# Reading a nanobody interface with a STAS domain

A methionine lies on a helix of the target, a STAS domain-containing protein from Flammeovirga, its flexible, greasy side chain surrounded by leucines and charged residues. Our binder is a nanobody modelled against this surface. The structures and every change in binding described here are computed, and none is measured.

Target sequence: MENWVKSSIPLQLHKGCVIASFQLDLEEEQLKLFRQELLNFIVKHDKVRGIIFDLSGLEIIDLIDFNRIRNIIDMIKLTGYKTIISGLKPSVVSSLILLDADIDGLIATLSLDEAFLIVDKKVKLS

Starting nanobody: ELQLVESGGGLVQAGGSLTVSCAASGRKAQRYVYGWSRQAPGKERELVAVILWQPDQIYADTVKGRFTISRDNAKNTLYLQMNSLKPEDTAMYYCAAHHKKKTYTPYWGQGTQVTVSG

Predicted starting complex, target first:
């Protein structure tokens, strides 16, 4: 067990979903640790309903940090699991729009409860 | 429509090396994120390596340091160089792709079998 190489982004299994709880101070090194922890967690827990990135703990996010999270989501999509971003505050959403962040192909909800409601819903196939 | 064709699988002795490849063809192949998955008999499919749009690479812990993913953008071909192979690496290896701007539509190839003996 590698407890001394652990990210600051907790992972838990709740209602069949893997939930990642993002906090303040997103750092590149922490996100690299997190993506490895997430992959390991997914392998350990068969048949999850989906993955939820809970960003409700963030008051602000810059474009660089958003793109880092986006890259992790793009990686997870290759597993075939749906990833939902939940809890983005209106001010964060407005900032992302003004910064012209690439939000295409992302699924976002206002709350974790809403994310659980939609995680099983089918999306339009390309 | 994106098509993925894997090749290069075969039988190899433990400790040996093998490179598998995946030819990607179709409209706008550069708009996809690519990776390799594998499936051993009786087990679930496992993501092994991913190459992200920015030259960042992600590996499963079980293959880290032994496997290298790379991409030839001119030929739209993805490679997985596998070194120090172990019997537990025996699996069907699948190329996987996902369009960056779609919400959910992974593509898979037919797979190429890698068998590690000894």
């Amino acid at each position: 067990m590698e407890n001394w190489v652990k990210s600051s982004i907790p992972l838990q299994l709740h209602k069949g979903c893997v939930i990642a709880s993002f906090q303040l101070d997103l750092e590149e090194e922490q996100l690299k640790l997190f993506r490895q922890e997430l992959l390991n967690f997914i392998v350990k827990h068969d048949k999850v309903r989906g993955i939820i990135f809970d960003l409700s703990g963030l008051e602000i996010i810059d474009l660089i940090d958003f793109n880092r999270i986006r890259n992790i989501i793009d990686m997870i999509k290759l597993t075939g699991y749906k990833t939902i971003i939940s809890g983005l505050k209106p001010s964060v959403v407005s900032s992302l729009i003004l910064l012209d962040a690439d939000i295409d192909g992302l699924i976002a909800t206002l709350s974790l409860d809403e994310a659980f409601l939609i995680v099983d819903k089918k999306v339009k196939l390309s | 429509e994106l098509q993925l064709v894997e090749s290069g699988g075969g039988l190899v002795q433990a400790g040996g090396s093998l490179t598998v490849s995946c030819a990607a063809s179709g409209r706008k192949a550069q708009r996809y994120v690519y990776g390799w998955s594998r499936q051993a008999p009786g087990k679930e499919r496992e993501l092994v390596a991913v190459i992200l749009w920015q030259p960042d690479q992600i590996y499963a812990d079980t293959v880290k340091g032994r496997f290298t993913i790379s991409r030839d953008n001119a030929k739209n071909t993805l490679y997985l160089q596998m070194n120090s192979l172990k019997p537990e690496d025996t699996a069907m290896y699948y190329c996987a792709a996902h369009h960056k701007k779609k919400t959910y539509t992974p593509y898979w190839g037919q797979g190429t079998q890698v068998t590690v003996s000894g």

Residues are numbered sequentially along each chain, without an antibody numbering scheme. Each variant makes a replacement in the baseline, meaning the best nanobody so far.

## 1. Y34M

The binder's Y34, in CDR1, only grazes target L78. Does Y34M compromise recognition of the target?

Result: No, predicted recognition is essentially unaffected, and the baseline stays. Methionine grazes the same leucine, and nearby CDR3 contacts shift: binder K100 gains packing on target R70, while binder T103 leaves target I107.

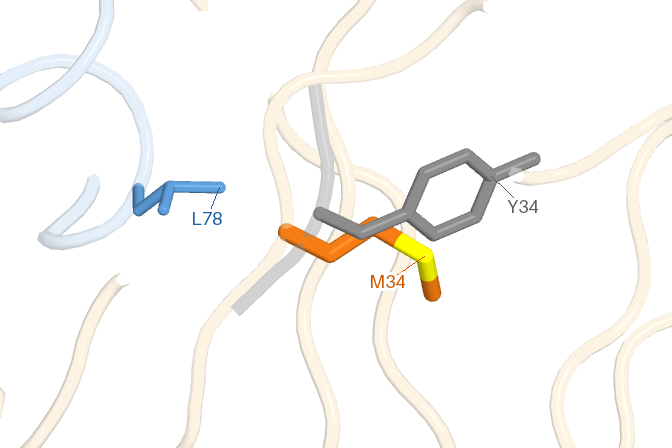
Y34M beside target L78, with the old side chain in gray, the new one in orange and target residues in blue. Dashes in these pictures mark polar contacts in a single prediction; the text goes by what most predictions agree on, which may be fewer bonds.

## 2. K101L

In CDR3, K101 forms a salt bridge with target D104 and a backbone hydrogen bond with target G105. Does the K101L variant still hold onto the target as well as before?

Result: No, it is predicted to hold on less well, so lysine stays. Leucine rests against target D102 and loses both polar links. A greasy side chain probably suits this acidic loop poorly.

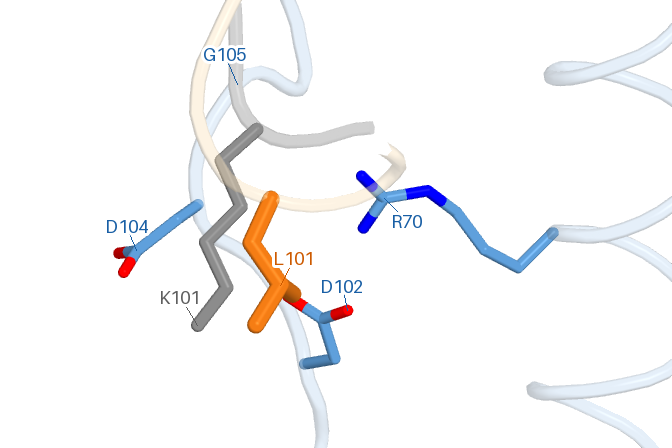
K101L with target R70, D102, D104 and G105.

## 3. D56S

D56, in CDR2, makes a salt bridge with target R35. Does D56S make this nanobody a better binder?

Result: No, a far worse one in the prediction, and it is dropped. The model cannot place the variant reliably. Serine has no charge, so losing the attraction to arginine is a plausible cause.

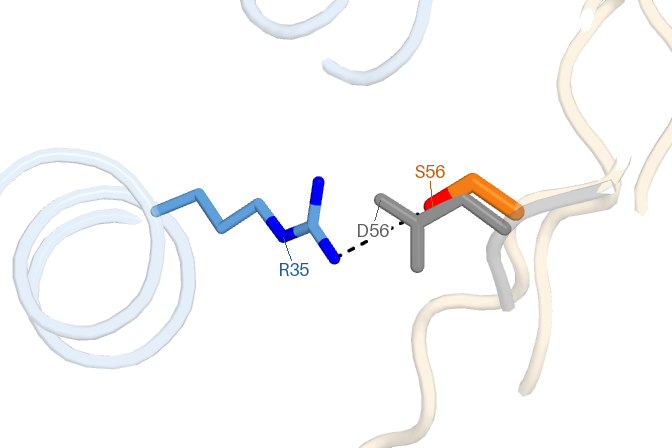
D56S with target R35.

## 4. V50F

V50, also in CDR2, nestles against target M75 and L78. Does V50F compromise recognition?

Result: Yes, predicted recognition is severely compromised, and valine stays. No dependable binding arrangement emerges. Phenylalanine is hydrophobic too, but its ring may be too large for the space.

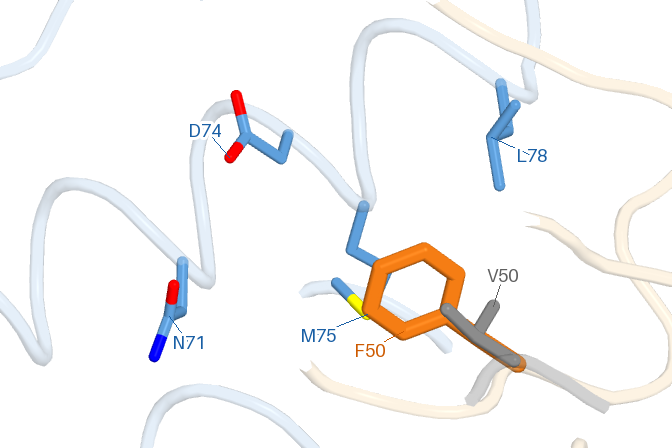
V50F with target N71, D74, M75 and L78.

## 5. K102S

K102, in CDR3, hydrogen-bonds to target K77 through its backbone. Does the K102S variant hold on as well as before?

Result: Yes, about as well in the model, which leaves the baseline unchanged. Serine keeps the backbone bond, suggesting that the lysine side chain adds little here.

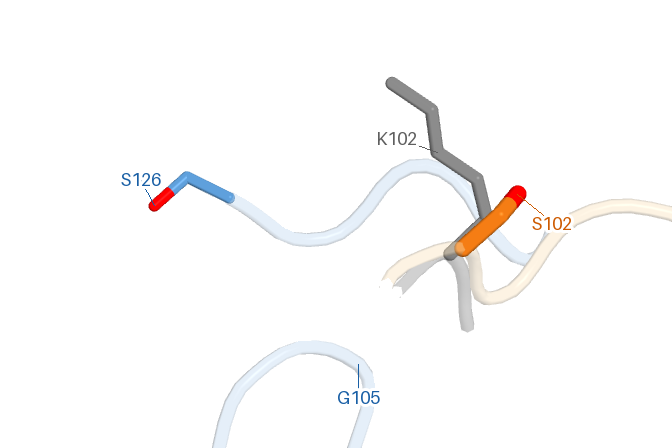
K102S with target G105 and S126.

## 6. V50D

Return to binder V50 and its contact with target M75 and L78. Does V50D make a better binder?

Result: No, the prediction is for a far worse one, with no trustworthy placement, and it is discarded. Burying a charge against hydrophobic residues is probably costly. Together with V50F, this suggests that the position needs both modest size and nonpolar character.

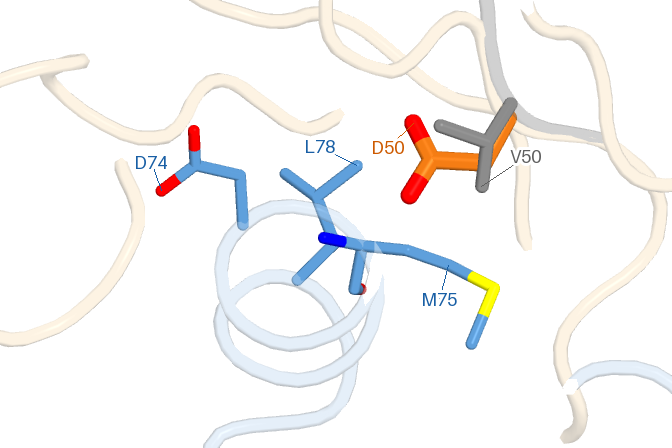
V50D laid onto the earlier design's pose, with target D74, M75 and L78.

## 7. I58W

I58, in CDR2, leans on target R35 and M75. Does I58W compromise recognition of the target?

Result: No, predicted recognition improves, and I58W joins the baseline. Tryptophan lies along target Q36, L39 and V43 and hydrogen-bonds to target N40, while binder K100 gains contact with target D74.

A broad ring with a hydrogen-bond donor seems to suit this partly polar helix. That apparently outweighs the contacts lost by the binder's framework, from L47 to target T79 and from K64 to target Q36.

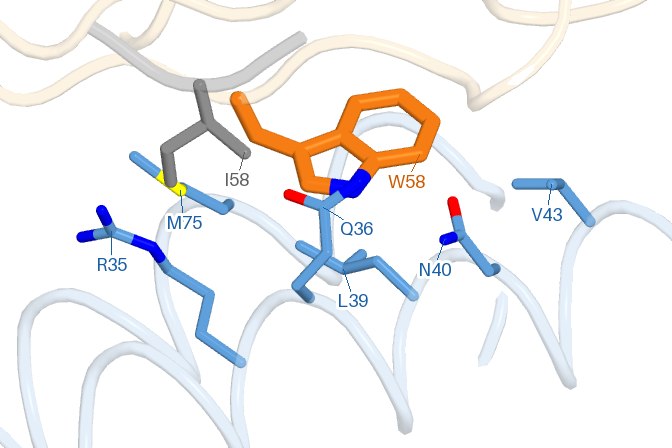
I58W with target R35, Q36, L39, N40, V43 and M75.

## 8. K101R

Binder K101 still rests on target D104 and pairs with its charge. Does the K101R variant hold on as well as the baseline?

Result: Yes, it is expected to hold about as well, and is not carried forward. Arginine still touches D104 and forms a salt bridge with target D102, but it also approaches the positive target R70. Attraction and repulsion may roughly cancel.

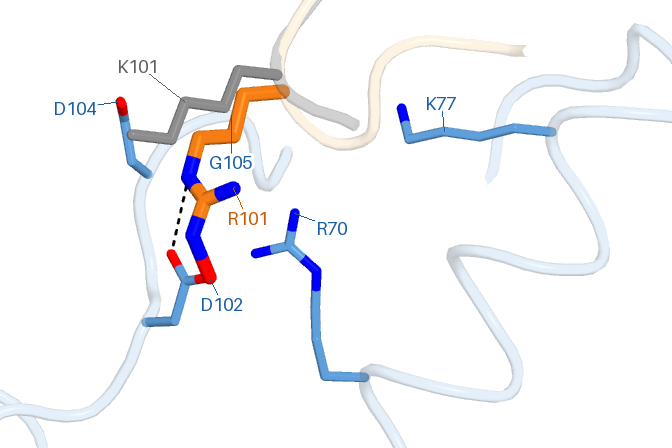
K101R with target R70, K77, D102, D104 and G105.

## 9. Y104R

In this baseline, Y104 of CDR3 only brushes target V123 and L125. Does Y104R make a better binder?

Result: No, predicted binding is little different, so tyrosine stays. Arginine skims L125, and binder W58 loses its hydrogen bond to target N40. The light contact may explain the tolerance, and that bond alone does not appear decisive.

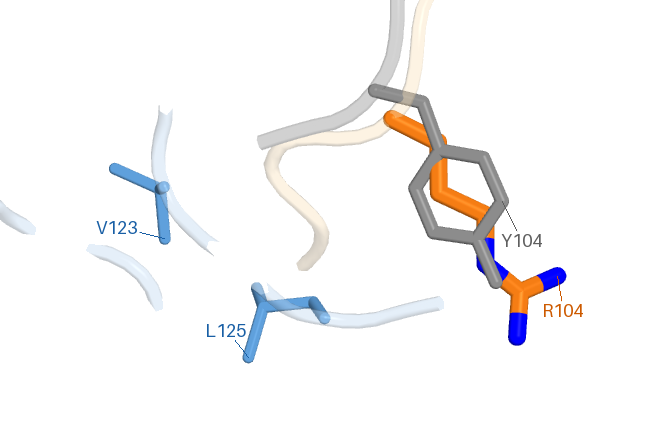
Y104R with target V123 and L125.

## 10. D56S

With W58 now nearby, binder D56 still pairs with target R35. Does D56S compromise recognition in this setting?

Result: Yes, computed recognition is compromised, though less severely than before, and aspartate stays. Serine hydrogen-bonds to R35, but a neutral hydroxyl is probably an incomplete substitute for a negative charge.

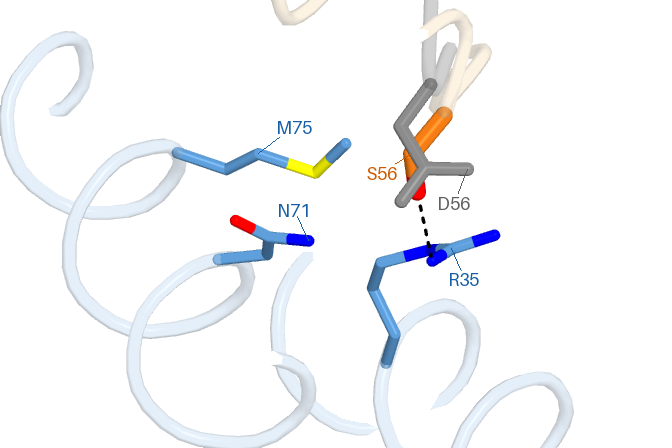
D56S with target R35, N71 and M75.

## 11. K101G

Binder K101 offers target D104 both packing and a salt bridge. Does the K101G variant still hold onto the target as well as before?

Result: Yes, and even better in the prediction, so K101G joins I58W in the baseline. Glycine makes only glancing contact with target R70, D104 and G105. Meanwhile binder R31, in CDR1, gains a salt bridge with target D102, although it also nears the positive R70.

Removing the side chain may give R31 room or let CDR3 bend more easily. Neither leucine nor arginine would offer that freedom.

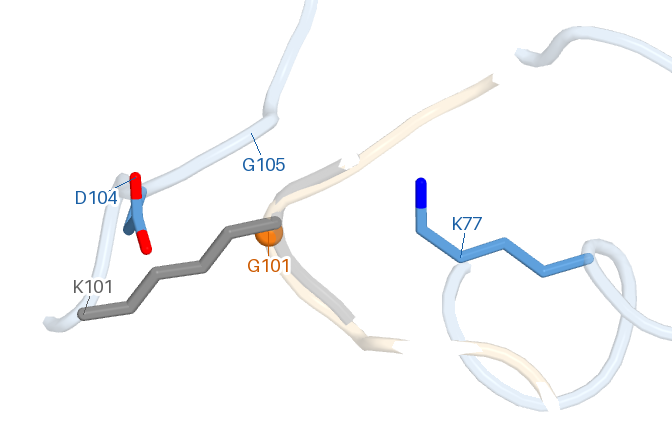
K101G with target K77, D104 and G105.

## 12. W58F

Binder W58 covers target Q36, L39 and V43 and hydrogen-bonds to N40. Does W58F make a better binder?

Result: No, a far worse one by the model's estimate, and tryptophan stays. Phenylalanine touches target Q36, L39 and M75 but gives up V43 and N40. Binder L47 also leaves target L78, and binder D61 loses a salt bridge with target K44. The smaller ring, which lacks a donor, probably seats this whole face less well.

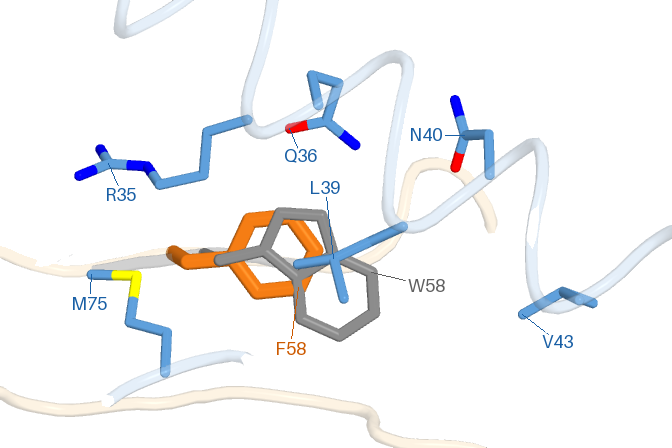
W58F with target R35, Q36, L39, N40, V43 and M75.

## 13. D56T

Binder D56 remains in its salt bridge with target R35. Does D56T compromise recognition?

Result: Yes, predicted recognition suffers, and the baseline stands. Threonine settles against target M75 instead. As with serine, the substitute contact seems unable to repay the lost charge pair.

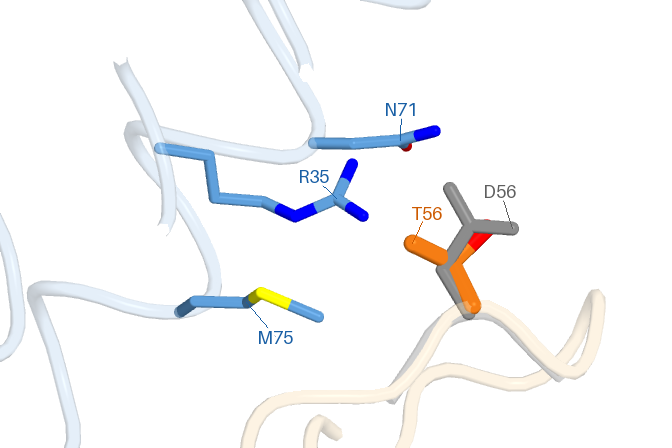
D56T with target R35, N71 and M75.

## 14. Q57V

Q57, in CDR2, lightly touches target R35 and M75. Does the Q57V variant hold on as well as before?

Result: Yes, its computed hold is about the same, and glutamine stays. Valine makes the same faint contacts, so this side chain probably contributes little.

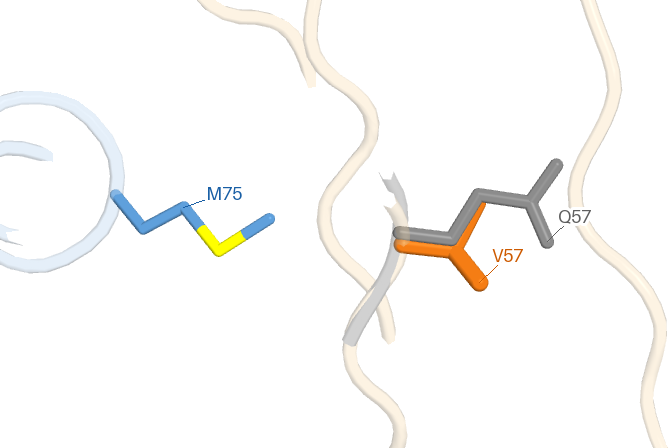
Q57V with target M75.

## 15. Y34M

Binder Y34 still only grazes target L78, now in a baseline carrying I58W+K101G. Does Y34M make a better binder here?

Result: No, it is predicted to make a far worse one, and is dropped. Methionine still grazes L78, so the local contact does not explain the result. Elsewhere, binder W58 loses its bond to target N40, binder D61 loses its bridge to target K44, and binder R31 no longer lies close to target R70.

Tyrosine may support the binding face in this arrangement in a way the starting design does not need. A replacement that is neutral in one design can be costly in another.

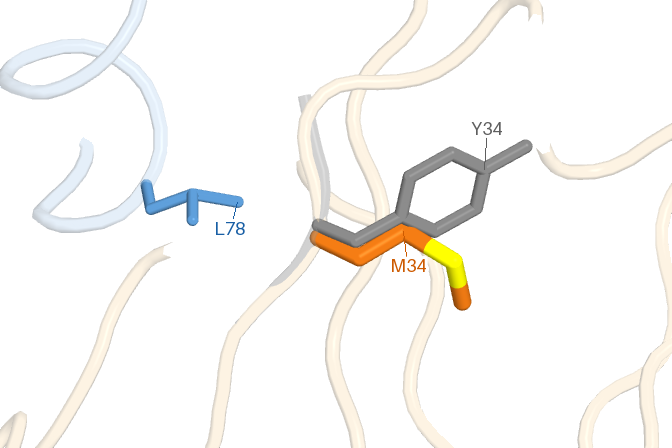
Y34M with target L78.

## The resulting design

The best design overall carries I58W+K101G. It is predicted to bind far better than the starting nanobody, and its interface is modelled with confidence.

Final nanobody: ELQLVESGGGLVQAGGSLTVSCAASGRKAQRYVYGWSRQAPGKERELVAVILWQPDQWYADTVKGRFTISRDNAKNTLYLQMNSLKPEDTAMYYCAAHHKGKTYTPYWGQGTQVTVSG

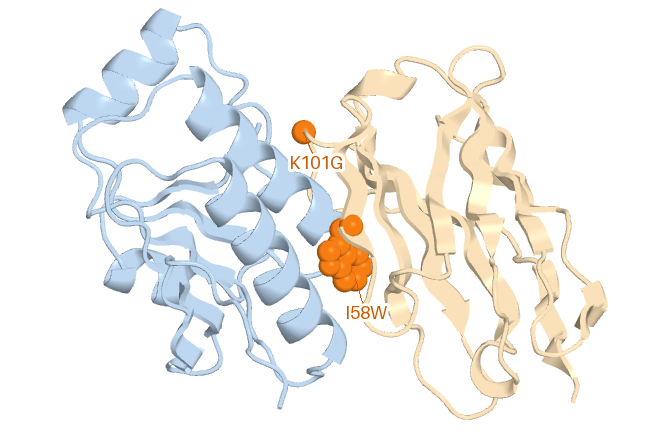
The whole final complex, with the target in pale blue, the binder in pale orange and the I58W+K101G replacements as orange spheres.

## What this target wants

The predictions favor a CDR2 matched to the target's helices: a compact hydrophobic residue at binder position 50 against target M75 and L78, a negative charge at 56 facing target R35, and tryptophan at 58 along target Q36, L39, N40 and V43. Near the target's acidic loop they favor glycine at binder position 101, with binder R31 pairing with target D102 and D104. In that setting they also favor keeping binder Y34.

Binder positions 57, 102 and 104 each tolerate the one replacement tried. The predictions argue against a bulky ring or negative charge at 50, a small neutral residue at 56, phenylalanine in place of tryptophan at 58, and leucine at 101.